# Binder design notes: a helical minibinder on a phosphopantetheine-binding protein

## The target surface

The binder covered a mostly helical face of the target where a greasy patch sits beside a cluster of acidic side chains. The target was the phosphopantetheine-binding protein from *Isosphaera pallida*, possibly only one domain of it. Proteins of this family typically carry a phosphopantetheine arm on a conserved serine.

Target sequence: MNPTSTSGTPVAEIVDMIKRLGKLESLDPSVDFYEAGFSSINALQLLTELEDRFKVTLADDDFIAARTAVALRDLIDAQRR

The greasy part of this face was formed by target I41, L44, L47, F63 and I64, with Y34 at one side. Target S40 added a polar spot, while E51, D52, D60 and D61 supplied negative charge. Between them, Q45 and T48 offered mixed polar and nonpolar surface.

The binder was a 71-residue helical minibinder.

Starting sequence: SEEKLREILGEVFAEVFPEHSPDAIEEGKKVFDAMMSKGSIEEVAQRIKKVVDMEPEIKRKYERLADEIFN

In silico complex, binder last:
């Protein structure tokens, strides 16, 4: 039995947000979502929704460097500490 | 001017979504308002510029609209 209950940020939720905002049919959480068709204007929406949803403040340069859902998860987890 | 930047972001959203619709403008204004709840107007303006700079086409739309609204 693997104890997989977590207090961490769910990658799947971030993937769902990216797919909804960028109108992507699928997205690998480790794939650069800008390469998958996500635009910079969608990124602005994503940034505001992430900050509101997870109650964090993300630095602009850090957000811009985080080009995958996993990287965003890690960034958010670092801010929540 | 805070109100002018809010208008610019709304218009950028309307241009990115091909039909200039009230829904797209409102989405842009809501994004602006959310950012303003977390920072100063200078920080919000810099954030918008840095993010739109990631994509040259969006950057050009933003800069053109900024010139039109501030002129």
């Amino acid at each position: 039995m693997n104890p997989t209950s977590t207090s961490g940020t769910p990658v799947a939720e971030i993937v769902d947000m990216i797919k909804r905002l960028g109108k992507l049919e699928s997205l690998d959480p480790s794939v650069d979502f800008y390469e998958a068709g996500f635009s910079s204007i969608n990124a602005l929406q994503l940034l505001t929704e992430l900050e509101d949803r997870f109650k964090v403040t993300l630095a602009d340069d850090d957000f811009i460097a985080a080009r995958t859902a996993v990287a965003l998860r890690d960034l958010i987890d670092a801010q929540r500490r | 001017s805070e109100e002018k930047l809010r208008e610019i972001l709304g218009e950028v959203f309307a241009e990115v979504f091909p039909e200039h619709s009230p829904d797209a403008i409102e989405e842009g204004k809501k994004v602006f308002d959310a950012m303003m709840s977390k920072g100063s107007i200078e920080e919000v303006a810099q954030r918008i510029k840095k993010v739109v700079d990631m994509e040259p086409e969006i950057k050009r739309k933003y800069e053109r609209l900024a010139d039109e609204i501030f002129n």

In this first reference, helix 1 of the binder leaned on target I41 through V12, F13 and V16. Helix 2 used V31 and A34 against target L44, Q45 and T48. Helix 3 contributed most: V51 and M54 faced the greasy patch, R47 and K50 faced the acids, and E55, just after it, hydrogen-bonded to S40.

Structures and outcomes alike, whether a gain, a loss or no change, are computed estimates, not measurements. Each variant below was compared with the reference of the moment, meaning the best design so far.

## 1. V12R and K38W

Two mutations were made together. V12, on helix 1, packed against target I41; K38, on helix 2, had no lasting contact with the target. The predicted affinity fell sharply, and the reference was kept. The model gave no reliable placement for the variant, so no new contacts could be read. A long, charged arginine probably suited the greasy surface of I41 poorly, but the pair cannot be separated, and K38W may have contributed.

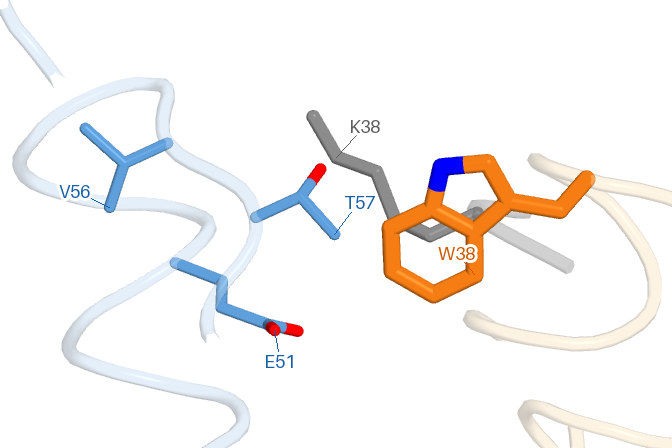
K38W, with the variant laid onto the earlier design's pose: old side chain in gray, new one in orange, and target E51, V56 and T57 in blue. Each close-up shows one of several predicted models, with close polar atoms joined by dashes; only those that persist from model to model count as bonds in the text.

## 2. R47H

R47, on helix 3, was the binder's most connected polar residue. It packed on target L47 and D60, formed salt bridges with E51 and D60, and hydrogen-bonded to the backbone of L58. With histidine there, predicted affinity fell by a large margin, and R47 stayed in the reference. The interface was not modelled with confidence, so the histidine's contacts are unknown. Histidine is shorter and mostly uncharged at neutral pH, which probably made it a weak partner for two acids.

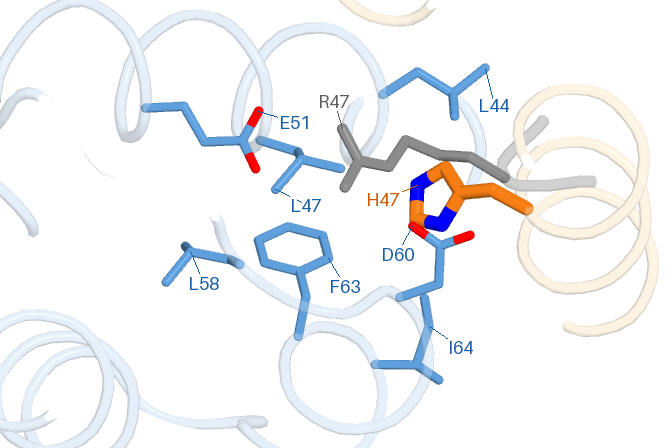
R47H beside target L44, L47, E51, L58, D60, F63 and I64.

## 3. M54H

Near the end of helix 3, M54 packed on target Y34 and I64. The mutation to histidine lowered the predicted affinity, so the reference remained unchanged. H54 made only glancing contact with target S40, I64 and R67, and the packing on Y34 was gone. A likely reason is that the polar ring suited this greasy spot less well than methionine's flexible, nonpolar chain.

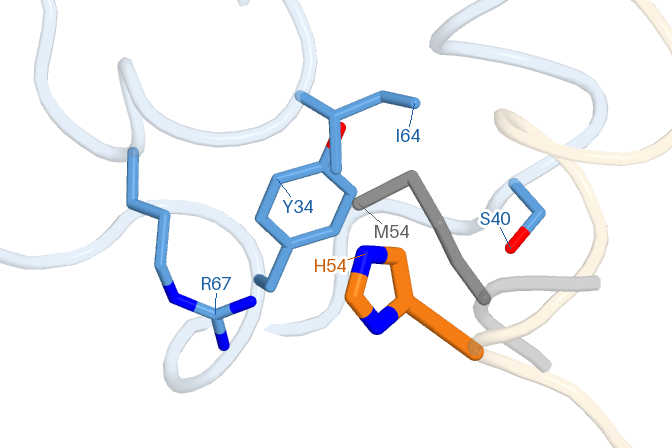
M54H beside target Y34, S40, I64 and R67.

## 4. E27Q

E27, on helix 2, lightly brushed target Q45. Replacing it with glutamine removed a negative charge while keeping nearly the same size. Predicted affinity was essentially unchanged, and the mutation was not carried forward. Q27 packed more firmly on Q45, and the binder's K38 gained a hydrogen bond to the backbone of target E51. Q45 is neutral, so the lost charge probably had little to pair with in the first place.

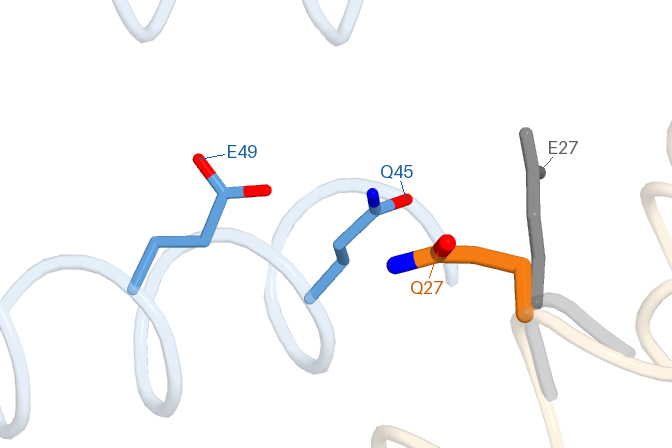
E27Q beside target Q45 and E49.

## 5. L9E

L9, on helix 1, sat at the margin of the interface, in slight contact with target I41 and L44. This variant put a negative charge there. Its predicted affinity dropped steeply, leaving the reference as it was. No dependable pose emerged, so E9's surroundings are unknown. A charged side chain is a poor match for two greasy neighbours, though contacts as light as those of L9 do not explain so large a loss.

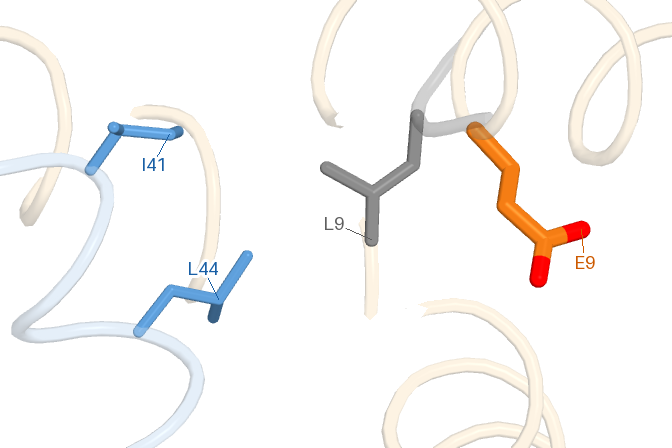
L9E beside target I41 and L44.

## 6. R47K

This variant returned to R47, with its packing on target L47 and D60, its salt bridges to E51 and D60, and its hydrogen bond to the L58 backbone. Lysine kept the positive charge but not arginine's broad, branched end. Predicted affinity held about level, and arginine stayed in the reference. K47 still packed on L47 and D60 and kept the D60 salt bridge, but lost the links to E51 and L58; the binder's A34 also lost its packing on T48. Taken with R47H, this suggests that a lasting positive charge mattered more here than the full set of arginine contacts.

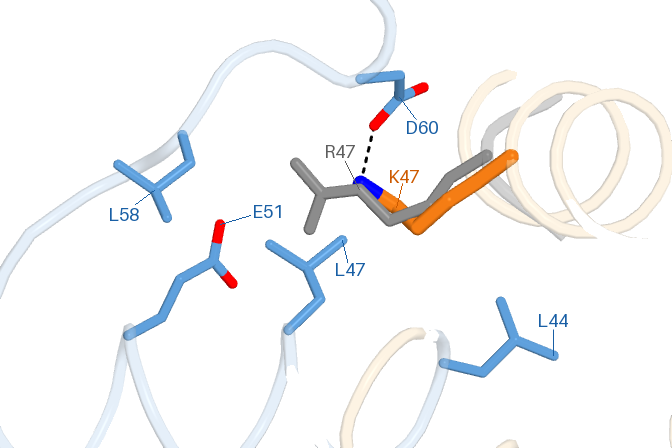
R47K beside target L44, L47, E51, L58 and D60.

## 7. F13Y

F13, on helix 1, laid its aromatic ring against target I41. Tyrosine kept the ring and added a hydroxyl. The predicted affinity did not move appreciably, and F13 was retained. Y13 still packed on I41 and gained a hydrogen bond to that residue's backbone, while the binder's V51 lost its packing on S40. The preserved ring probably accounts for the tolerance, with the extra hydrogen bond bringing no visible benefit.

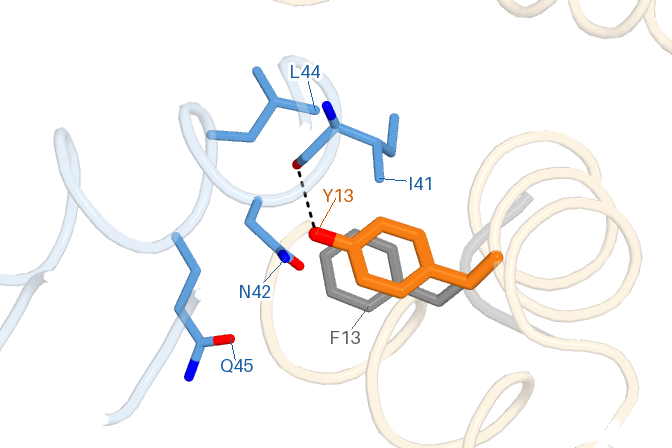
F13Y beside target I41, N42, L44 and Q45.

## 8. V51I

V51 sat in the middle of helix 3, packed on target S40, A43 and L44. Isoleucine lengthened the side chain by one carbon. Predicted affinity rose, and I51 entered the reference. The new side chain kept S40 and L44 and reached F63 and I64, while steady packing on A43 was lost, as was that of the binder's I48 on L44. The larger nonpolar surface probably filled the greasy patch better.

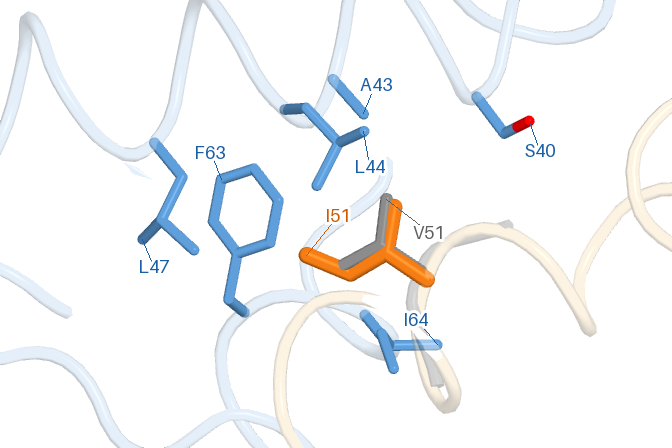
V51I beside target S40, A43, L44, L47, F63 and I64.

## 9. I48L and I51V

Both mutations were on helix 3. I48 barely met target L44, whereas I51 packed on S40, L44, F63 and I64; I51V restored the starting valine. The predicted affinity declined, and neither change was kept. L48 touched L44 as lightly as before, but V51 no longer reached F63 or I64. R47 lost its hydrogen bond to the L58 backbone, and M54 gained packing on S40. Valine's smaller size fits the lost reach, though the decline belongs to the pair.

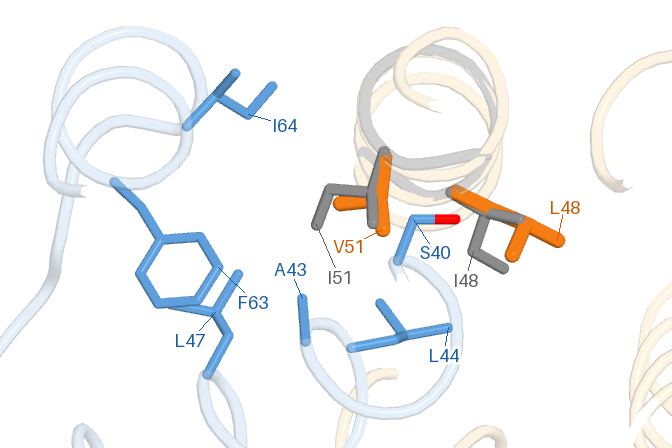
I51V and I48L beside target S40, A43, L44, L47, F63 and I64.

## 10. K50L and I51T

K50 packed on target D60 and formed a salt bridge with D61; its neighbour I51 packed on S40, L44, F63 and I64. The variant made the first residue greasy and the second smaller and more polar. It lost predicted affinity, so K50 and I51 remained. L50 packed on D60 and I64 but could not pair with D61, and T51 kept only L44. The binder's F17, I48 and M54 gained packing on N42, L44 and S40 respectively, while M35 lost T48. Lost charge pairing and lost greasy contact are both plausible causes, and their shares are unknown.

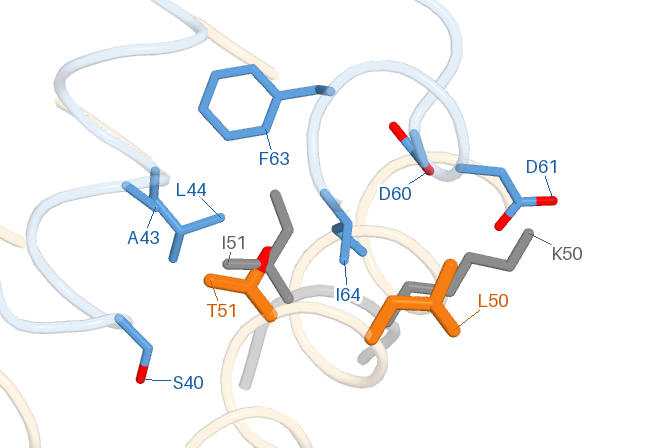
I51T and K50L beside target S40, A43, L44, D60, D61, F63 and I64.

## 11. V31L and V52F

V31, on helix 2, packed on target L44 and Q45. V52, on helix 3, only grazed S40 and L44. Both were exchanged for larger nonpolar residues. Predicted affinity rose again, and both mutations joined the reference. L31 extended its packing to T48, and F52 settled on S40, I41 and L44. R47 and I51 also gained packing on L44 and L47, although A34 and M35 lost T48. More nonpolar surface probably helped, but this variant does not show which mutation mattered more.

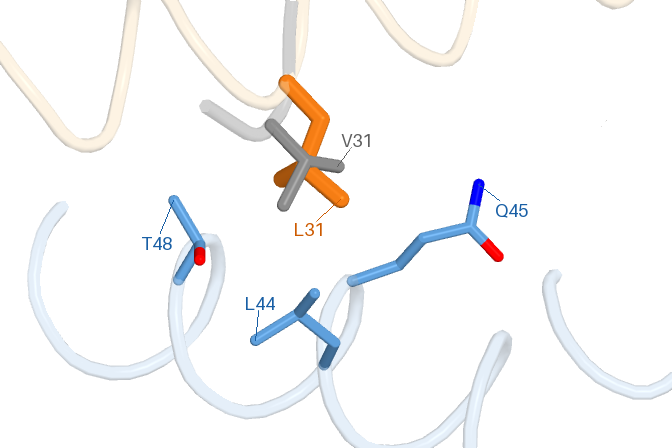
V31L beside target L44, Q45 and T48.

## 12. I8V

I8, on helix 1, had no lasting contact with the target. Valine trimmed it by one carbon. The predicted affinity increased, and V8 was carried forward. V8 did not touch the target either, and the only listed change nearby was a loss, K50's packing on D60. The contacts therefore do not explain the gain.

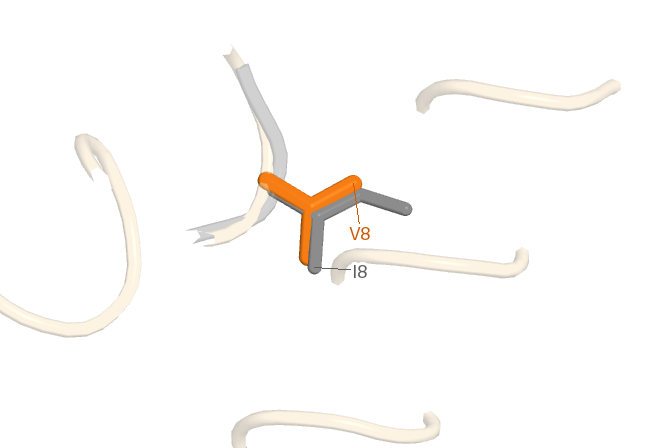
I8V, with no target residue close enough to be drawn.

## 13. I51Y and F52Y

I51 packed on target S40, A43, L44, L47, F63 and I64, and F52 on S40, I41 and L44. Both became tyrosine. Predicted affinity fell heavily, and the reference kept I51 and F52. Y51 still packed across much of the patch, with a hydrogen bond to D60 and another from its own backbone to S40. Y52, however, kept only I41, and R47 lost its packing on D60 and its hydrogen bond to the L58 backbone. Two bulky, more polar residues side by side may have disturbed their surroundings, but the remaining contacts do not fully account for the drop.

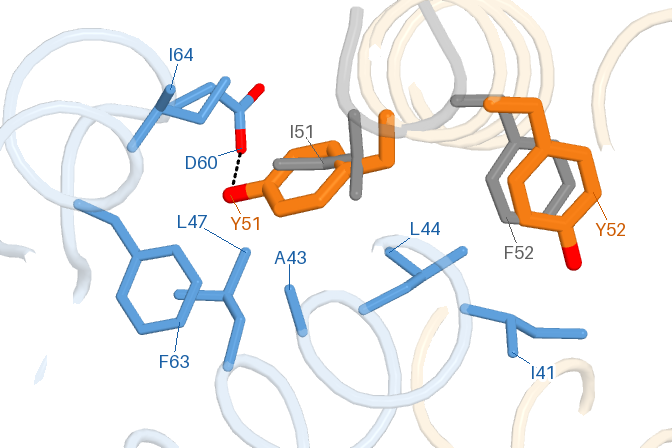
I51Y and F52Y beside target I41, A43, L44, L47, D60, F63 and I64.

## 14. L9M and I58S

L9 again made only slight contact, now with target L44, while I58, on helix 4, packed on I41. The paired mutations reduced predicted affinity and were dropped. M9 met L44 just as lightly. S58 exchanged the I41 packing for a hydrogen bond to S40, and K50 regained its packing on D60. Losing a greasy side chain over I41 is a plausible cause, though L9M was not tested alone.

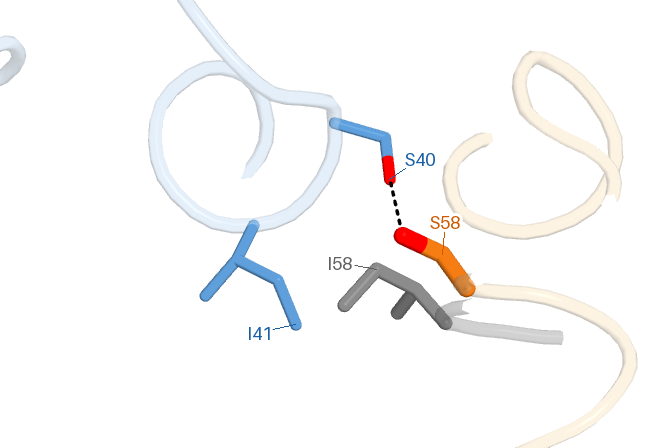
I58S beside target S40 and I41.

## 15. F52I

This single mutation tested the phenylalanine that packed on target S40, I41 and L44. With isoleucine in its place, predicted affinity went down, and F52 stayed. I52 only skimmed S40 and I41 and lost L44, while I51 lost its packing on S40. The smaller side chain, without an aromatic ring, probably covered too little of this surface.

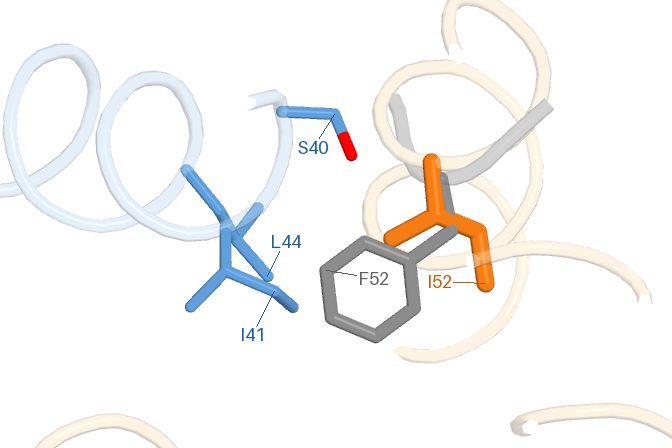
F52I beside target S40, I41 and L44.

## 16. L9F and E55L

L9 touched target L44 lightly; E55, in the loop after helix 3, hydrogen-bonded to both the side chain and the backbone of S40. The variant enlarged the first and made the second greasy. A severe fall in predicted affinity followed, and the reference did not change. Without a trustworthy pose, the new contacts are unknown. Leucine's side chain cannot form E55's hydrogen bonds, which may have contributed, but L9F could also be responsible.

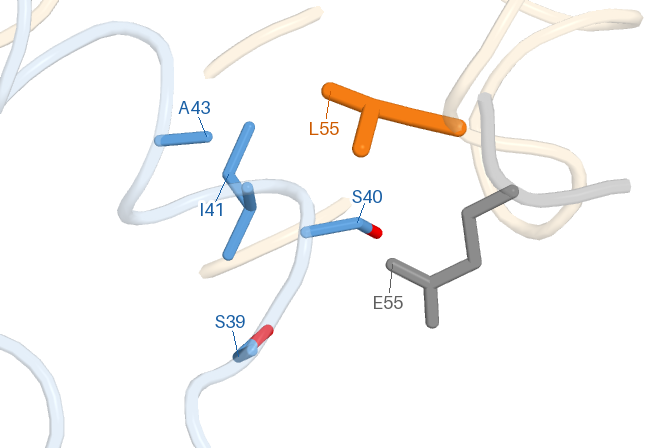
E55L beside target S39, S40, I41 and A43.

## 17. F17L

F17, in the loop after helix 1, packed on target I41. Leucine was smaller and lacked the ring. Predicted affinity stayed much the same, so F17 was left in place. L17 made no lasting contact, and I58 also lost its packing on I41, while K50 gained packing on D60. The phenylalanine's contact was apparently worth little in the prediction, or was offset elsewhere.

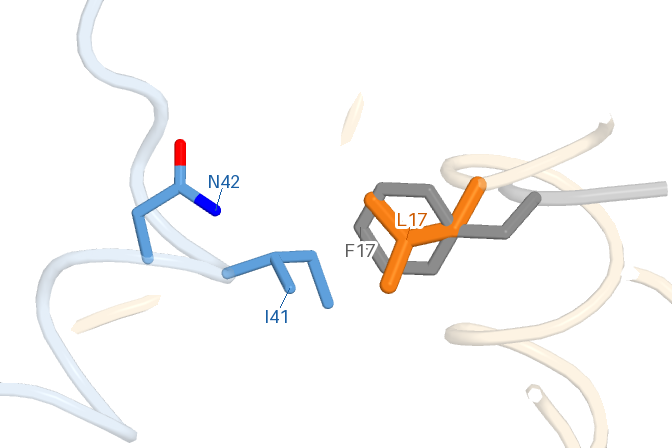
F17L beside target I41 and N42.

## 18. F17Y and A34R

F17 still packed on target I41, and A34, on helix 2, barely reached T48. One mutation added a hydroxyl, the other a long positive side chain. Predicted affinity rose, and both were adopted. Y17 kept I41 and gained a hydrogen bond to N42; R34 packed on T48 and D52 and formed a salt bridge with D52. Added polar and charge pairing probably helped, but the two contributions remain unseparated.

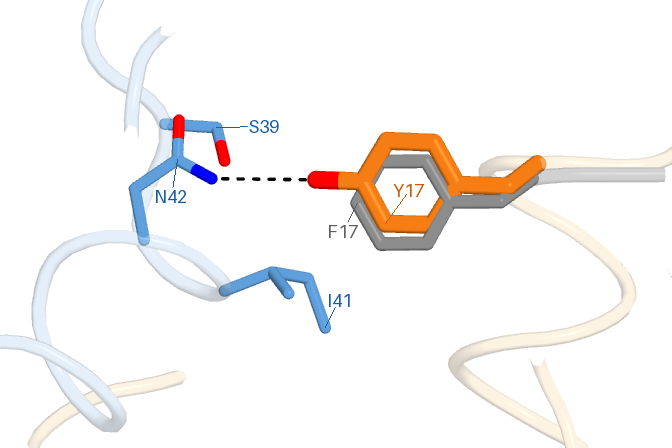
F17Y beside target S39, I41 and N42.

## The final design

The last reference was the best design overall. It carried I8V, F17Y, V31L, A34R, V51I and V52F, and its predicted affinity was far above that of the start.

Final sequence: SEEKLREVLGEVFAEVYPEHSPDAIEEGKKLFDRMMSKGSIEEVAQRIKKIFDMEPEIKRKYERLADEIFN

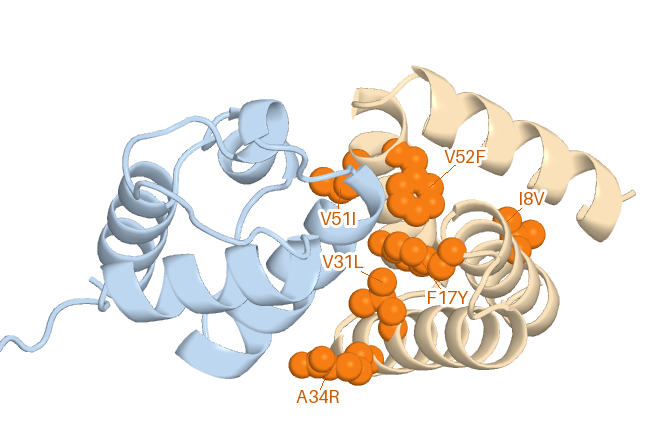
The whole final complex, with the target in pale blue, the binder in pale orange, and the side chains that differ from the start as orange spheres.

## What this target wants from a binder

The predictions favored a greasy centre with positive charge facing the acids. At position 51, isoleucine outdid valine when tested alone, reaching target F63 and I64; threonine and tyrosine appeared only in losing pairs. At 52, phenylalanine was preferred to isoleucine over S40, I41 and L44. M54 suited Y34 and I64 better than histidine, and position 13 accepted either phenylalanine or tyrosine against I41.

Position 47 called for a positive residue near E51 and D60: arginine and lysine scarcely differed, while histidine was much worse. K50 beside D61 and R34 beside D52 fit the same pattern, but the evidence for each came from paired mutations. So did the support for L31, Y17, I58 and the hydrogen-bonding E55. Position 17 also tolerated leucine.

The clearest thing to avoid was a negative charge at position 9, where glutamate alone was very costly. Arginine at 12 is also suspect, though it was tested only alongside K38W. The gain from I8V is a reminder that a residue away from the target can shift the prediction for reasons the contacts do not reveal.